# A nanobody interface with a DUF2004 protein

The target was a DUF2004 domain-containing protein from Bacillaceae: MEEFVEWFVHMMKSKFGVEVQPERIGSESTELYHDEIDEALIPPNHLEKLPDPLLFQTLIYIDEEENEWIAGIVINEFSKEWLYIVWLKNGEAVSYSFLD

The starting binder was a nanobody: QVQLVESGGALVQPGGSLRLSCAASGRRVSSLPRRWYRQAPGKEREWVAYISFLVDYTLYEDSVKGRFTISRDDARNTVYLQMNSLKPEDTAVYYCAAQRVYVPPSREYWGQGTQVTVSS

The site combined hydrophobic strand residues of the target, including Phe56, Ile60, Ile70 and Leu88, with acidic ones such as Glu28, Glu36 and Glu68. Numbering is sequential along each chain, rather than by an antibody scheme. All structures and effects on binding came from prediction, not experiment.

## The CDR1 and CDR3 loops

Each mutant was compared with the reference, the best design so far. S31N+V103A replaced binder Ser31, which grazed target Glu28, and Val103, which rested on target Leu32. Predicted binding was improved, and this became the reference. Asn31 packed against and hydrogen-bonded to target Glu28, while Ala103 made only faint contacts. The longer amide may have helped, but neither replacement was isolated.

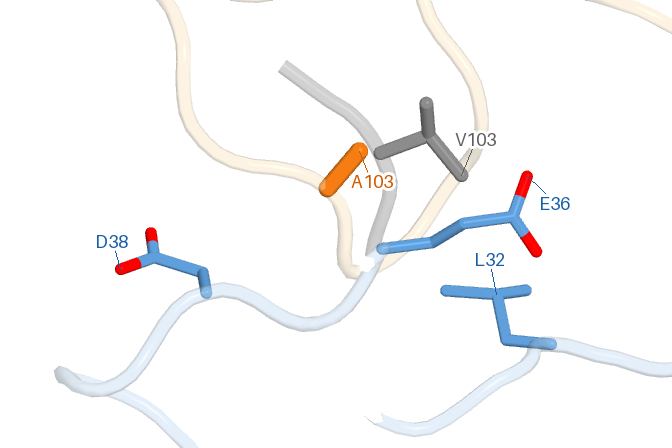
V103A near target Leu32, Glu36 and Asp38, with the old side chain gray, the new one orange and target residues blue. In every panel, a dashed line is a polar contact in that particular model; the description keeps to bonds found in a majority of the models.

R27L+P104F replaced binder Arg27, hydrogen-bonded to target Tyr33, and Pro104, which lay against target Asp38. The calculation strongly disfavored it and found no reliable pose. Losing the hydrogen bond or proline's restraint on CDR3 may have been responsible.

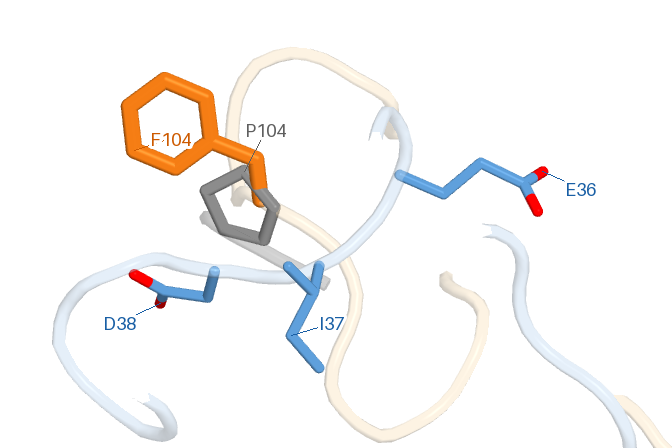
P104F with target Glu36, Ile37 and Asp38.

Y102I+P104D changed that proline along with binder Tyr102, which sat in a pocket of target Leu32, Ile37, Leu41, Phe56, Ile70, Gly72, Val86 and Leu88. The tyrosine also hydrogen-bonded to target Thr58 and, backbone to backbone, to Asp38. Predicted binding was greatly reduced, with no dependable placement. Isoleucine probably could not fill the ring's space, and aspartate may have repelled target Asp38.

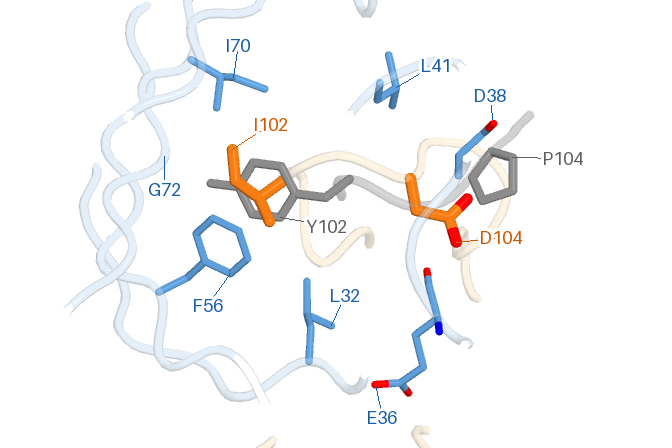
Y102I+P104D with target Leu32, Asp38, Phe56 and Ile70.

## CDR2 and the CDR3 pocket

In L54F+Y57K, binder Leu54 had touched target Gly26, Ser27, Glu28 and Ile60, while Tyr57 had touched target Ile62 and Glu66 and bonded to the latter's backbone. The mutant underperformed in silico. Phe54 kept leucine's partners, but Lys57 kept only Ile62, suggesting that a positive charge did not make up for tyrosine's packing and hydrogen bond.

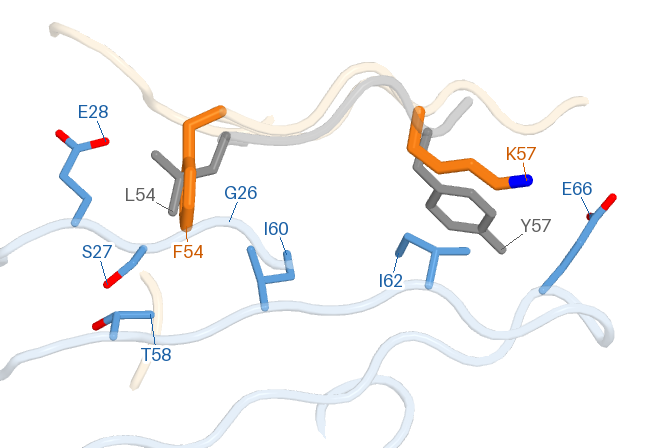
L54F+Y57K with target Glu28, Ile60, Ile62 and Glu66.

Y102M+A103N replaced the binder's pocket tyrosine and Ala103, which brushed target Leu32, Glu36 and Asp38. It was expected to be a far weaker binder and could not be placed reliably. Flexible methionine was perhaps a poor substitute for a flat, rigid ring.

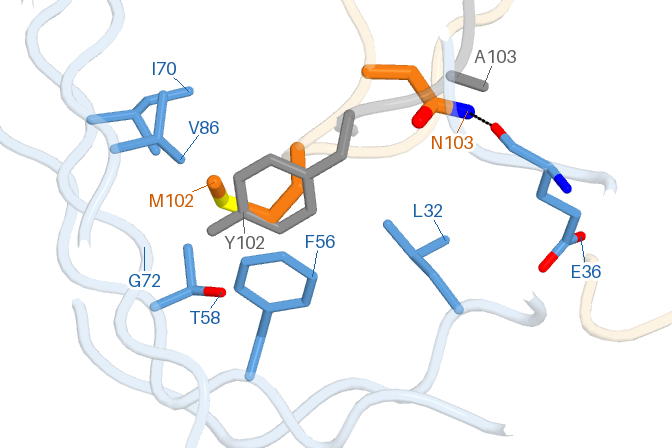
Y102M+A103N with target Leu32, Glu36, Phe56 and Thr58.

Y102L+A103N put leucine in place of the pocket tyrosine, again with asparagine for the lightly engaged alanine. This too was predicted to impair binding severely, leaving the pose uncertain. Hydrophobicity alone seemed insufficient, although Asn103 could have contributed both times.

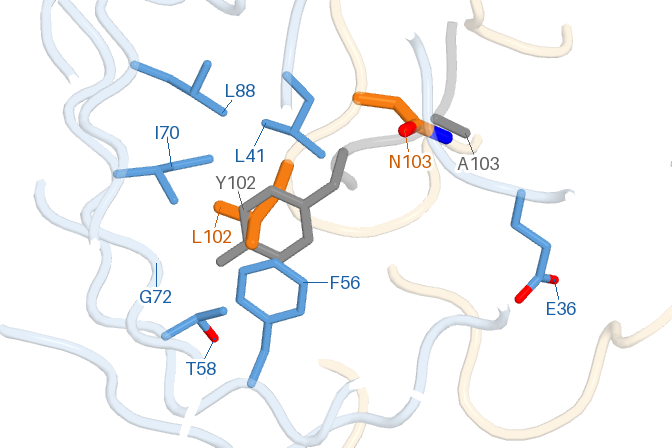
Y102L+A103N with target Glu36, Leu41, Phe56 and Leu88.

V55Y+V101K replaced two binder valines, Val55 against target Ile60 and Ile62, and Val101 against target Ile70. Predicted binding fell sharply, and no trustworthy pose emerged. A bulky ring or a charge plausibly fitted badly where small nonpolar side chains had met isoleucines.

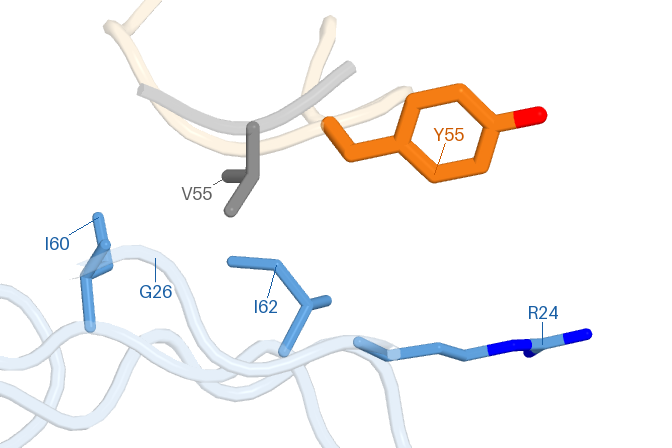
V55Y laid onto the reference pose, with target Arg24, Gly26, Ile60 and Ile62.

## The acidic residues and their neighbors

R28L+R100K altered two binder arginines salt-bridged to target Glu36; Arg28 also touched target Tyr33 and bonded to the Glu31 backbone. The calculation disfavored the pair. Lys100 kept its bridge, whereas Leu28 merely leaned on target Glu31, and binder Asn31, Val55 and Tyr57 lost contacts. Removing Arg28's polar interactions seemed the likelier cost.

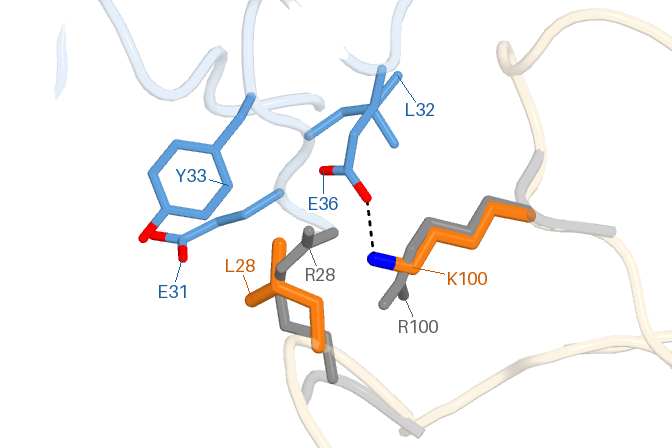
R28L+R100K with target Glu31, Leu32, Tyr33 and Glu36.

Y50E+L54R exchanged binder Tyr50, hydrogen-bonded to target Glu68, and Leu54, which lay across target Gly26 to Glu28 and Ile60. Predicted binding was reduced. Arg54 gained a salt bridge to target Glu28, and binder Lys65 one to target Glu66, but Glu50 sat near the like-charged target Glu68. Repulsion and lost CDR2 packing probably outweighed the new bridges.

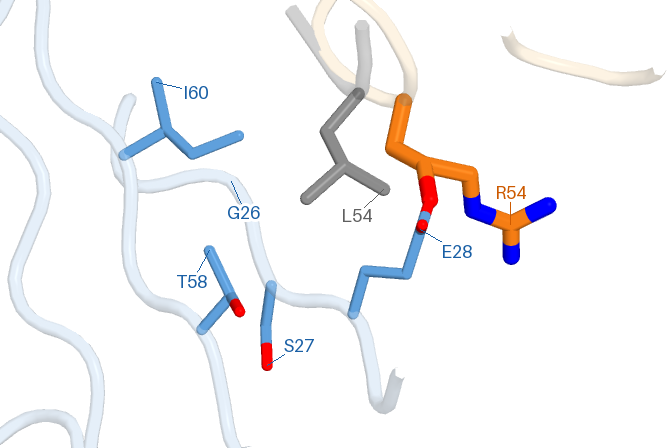
L54R with target Gly26, Ser27, Glu28 and Ile60.

R27Y+P104F placed aromatic rings where the binder had contacted target Tyr33 and Asp38. It underperformed badly in silico, without a credible pose. The resemblance to R27L+P104F cast suspicion on Phe104, but both mutants also lacked Arg27.

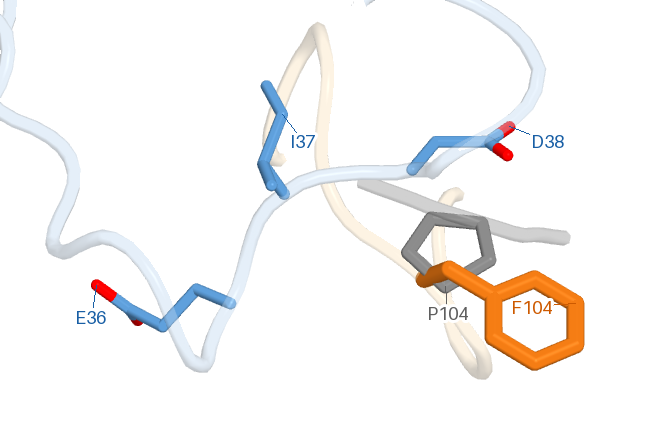
P104F beside target Glu36, Ile37 and Asp38.

V55Y+Y57K changed the binder residues covering target Ile60, Ile62 and Glu66. It was expected to bind much more weakly. The pose shifted: Tyr55 reached target Arg24, Lys57 only skimmed target Glu66, and CDR1 lost its bonds to target Glu28 and Glu36. Accommodating the larger residue at binder position 55 may have displaced the other loops.

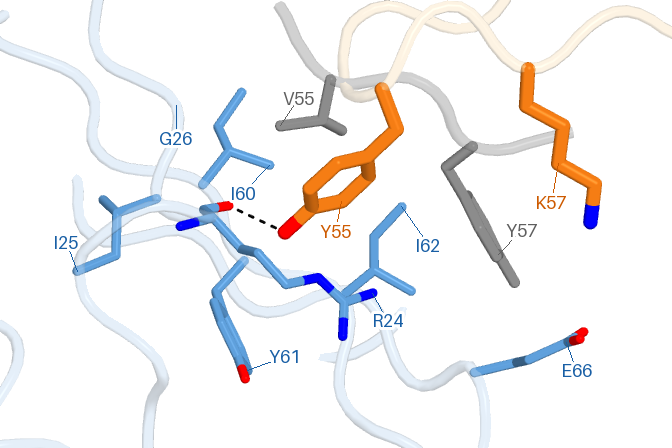
V55Y+Y57K with target Arg24, Ile60, Ile62 and Glu66.

Y50A+V101P replaced the binder tyrosine bonded to target Glu68 and the valine on target Ile70. The pair was predicted to impair binding. Ala50 made no lasting contact and Pro101 only grazed target Leu32, so the loss of either original interaction could have mattered.

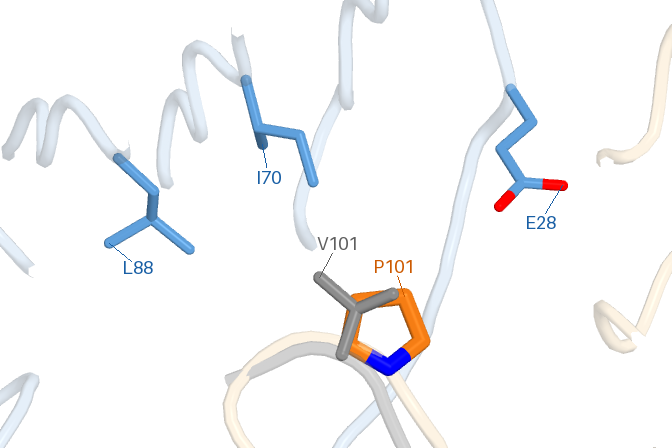
V101P with target Glu28, Ile70 and Leu88.

## CDR3 from the pocket to target Asp35

R28Y+Y102L replaced the binder arginine spanning target Glu31, Tyr33 and Glu36, together with the pocket tyrosine. The calculation heavily disfavored it and left the pose unresolved. This again fitted a need for a ring in the pocket, though losing the arginine's charge could also have hurt.

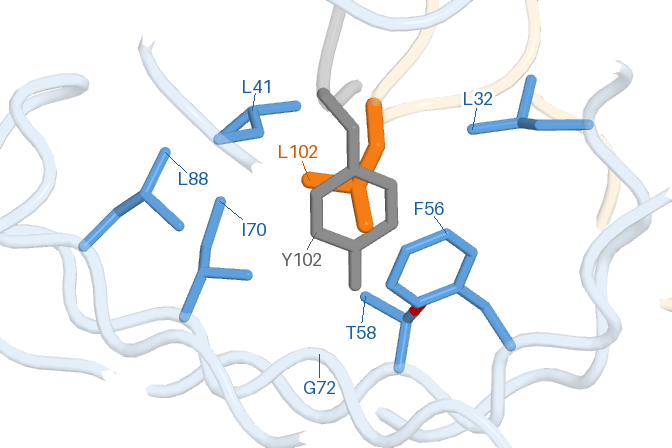
Y102L with target Leu32, Leu41, Phe56 and Ile70.

A103Y+P104H enlarged binder Ala103, loosely beside target Leu32, Glu36 and Asp38, and Pro104, against Asp38. Predicted binding was reduced. Tyr103 and the His104 backbone both hydrogen-bonded to target Glu36, but binder Arg28 and Arg100 lost their salt bridges to it. The new bonds apparently came at the expense of more useful ones.

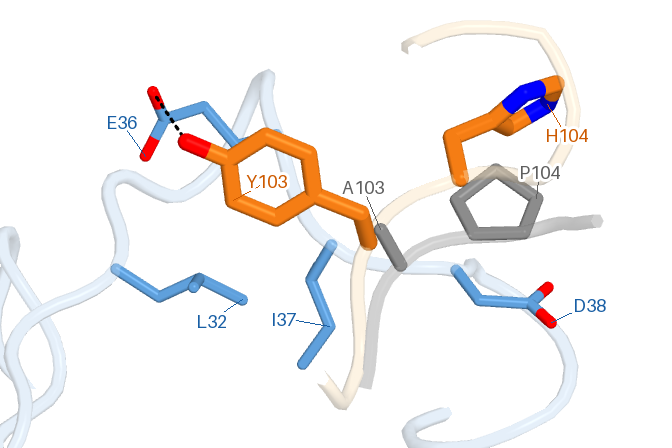
A103Y+P104H with target Leu32, Glu36, Ile37 and Asp38.

R28G+P104L changed a binder arginine bridging to target Glu36 and the proline on target Asp38. A far weaker binder was predicted, with no settled pose. Glycine could not supply arginine's side-chain interactions, and both replacements may have loosened their loops.

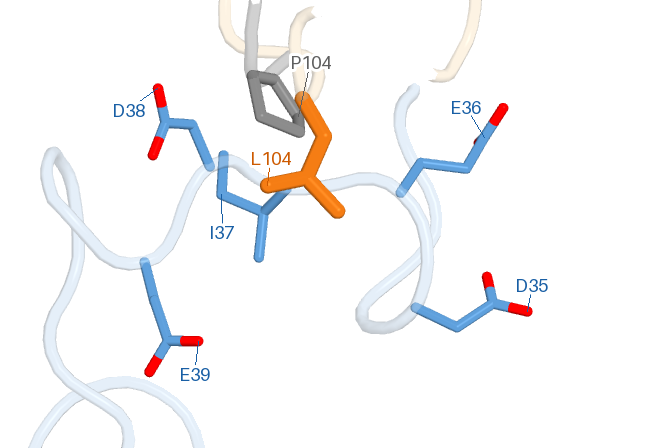
P104L with target Asp35 through Glu39.

V101P+R107K replaced binder Val101, on target Ile70, and Arg107, which scarcely reached target Asp35. The mutant underperformed in silico. Lys107 bonded to the Asp35 backbone, but Pro101 again lost Ile70, and binder Val55 lost target Ile62. Poorer hydrophobic packing was a plausible cause.

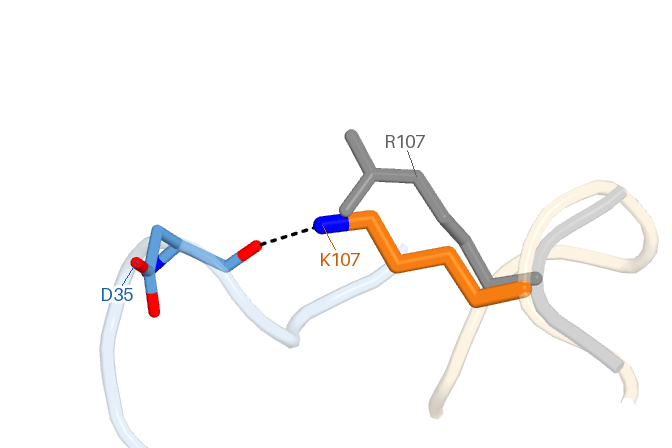
R107K with target Asp35.

N31S+Y102F reverted binder Asn31, which touched and bonded to target Glu28, and removed the pocket tyrosine's hydroxyl, the partner of target Thr58. Predicted binding was improved, making this the new reference. Ser31 kept the hydrogen bond. Phe102 retained the backbone bond to target Asp38 and most of the pocket, now packing against Thr58. The ring thus seemed to matter more than the hydroxyl, although the gain belonged to the pair, which also brought binder Gln1 to target Glu36 and Arg100 to target Leu32.

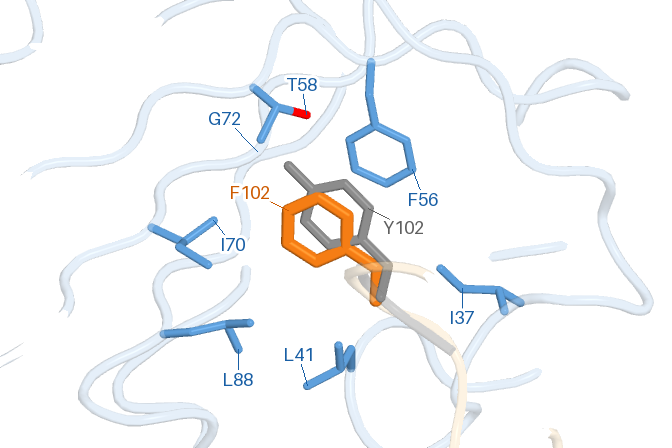
Y102F with target Leu41, Phe56, Thr58, Ile70 and Leu88.

S31N+R107K replaced binder Ser31, bonded to target Glu28, and Arg107, which in this reference bonded to the target Asp35 backbone. The calculation favored it, and it was carried forward. Both hydrogen bonds persisted, while Asn31 added packing against target Glu28 and binder Tyr50 against target Glu68. That closer fit may have helped; the contacts showed no clear advantage for lysine.

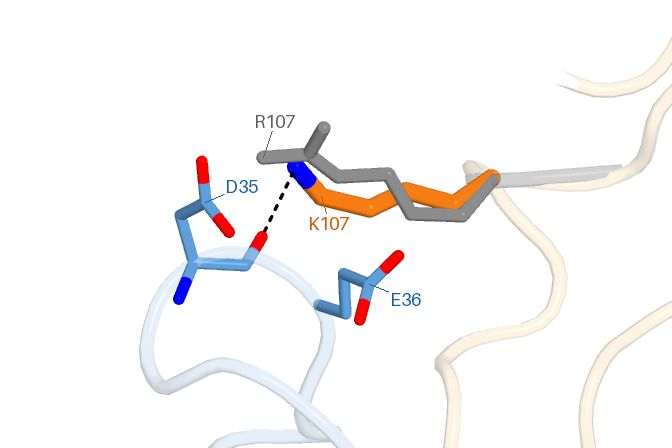
R107K beside target Asp35.

## The whole interface

The best design carried S31N+Y102F+V103A+R107K. It far outperformed the starting binder in silico, and its interface was predicted with moderate confidence.

Its sequence was: QVQLVESGGALVQPGGSLRLSCAASGRRVSNLPRRWYRQAPGKEREWVAYISFLVDYTLYEDSVKGRFTISRDDARNTVYLQMNSLKPEDTAVYYCAAQRVFAPPSKEYWGQGTQVTVSS

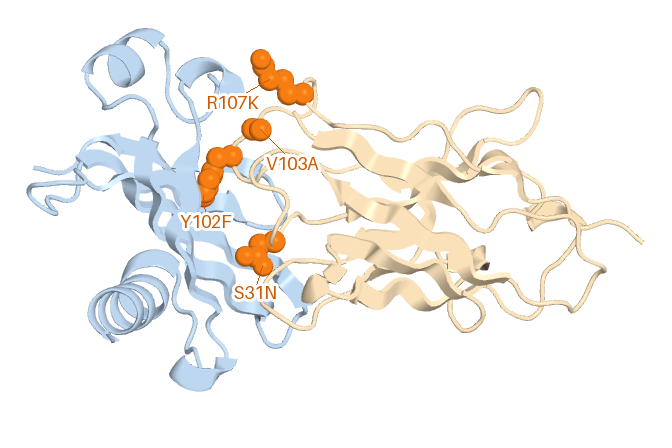
The final complex, with the target pale blue, the binder pale orange and side chains that differ from the start as orange spheres.

Because replacements came in pairs, preferences at single positions remained inferences. In CDR3, the predictions favored an aromatic ring at binder position 102, with phenylalanine sufficient for the hydrophobic pocket. Around it they favored Val101 against target Ile70, a small alanine at 103 and Pro104 beside target Asp38. In CDR2, they favored aliphatic Leu54 and Val55 over target Ile60 and Ile62, with Tyr50 and Tyr57 bonding to target Glu68 and Glu66.

The target's acidic residues were best matched by hydrogen-bond donors and positive charges: binder Asn31 at Glu28, Arg28 and Arg100 at Glu36, and Lys107 at the Asp35 backbone. The predictions disfavored mutants that lost the pocket ring, Arg27, Arg28 or Pro104, added bulk at binder position 55, put acids near target acids, or traded hydrophobic packing for charge.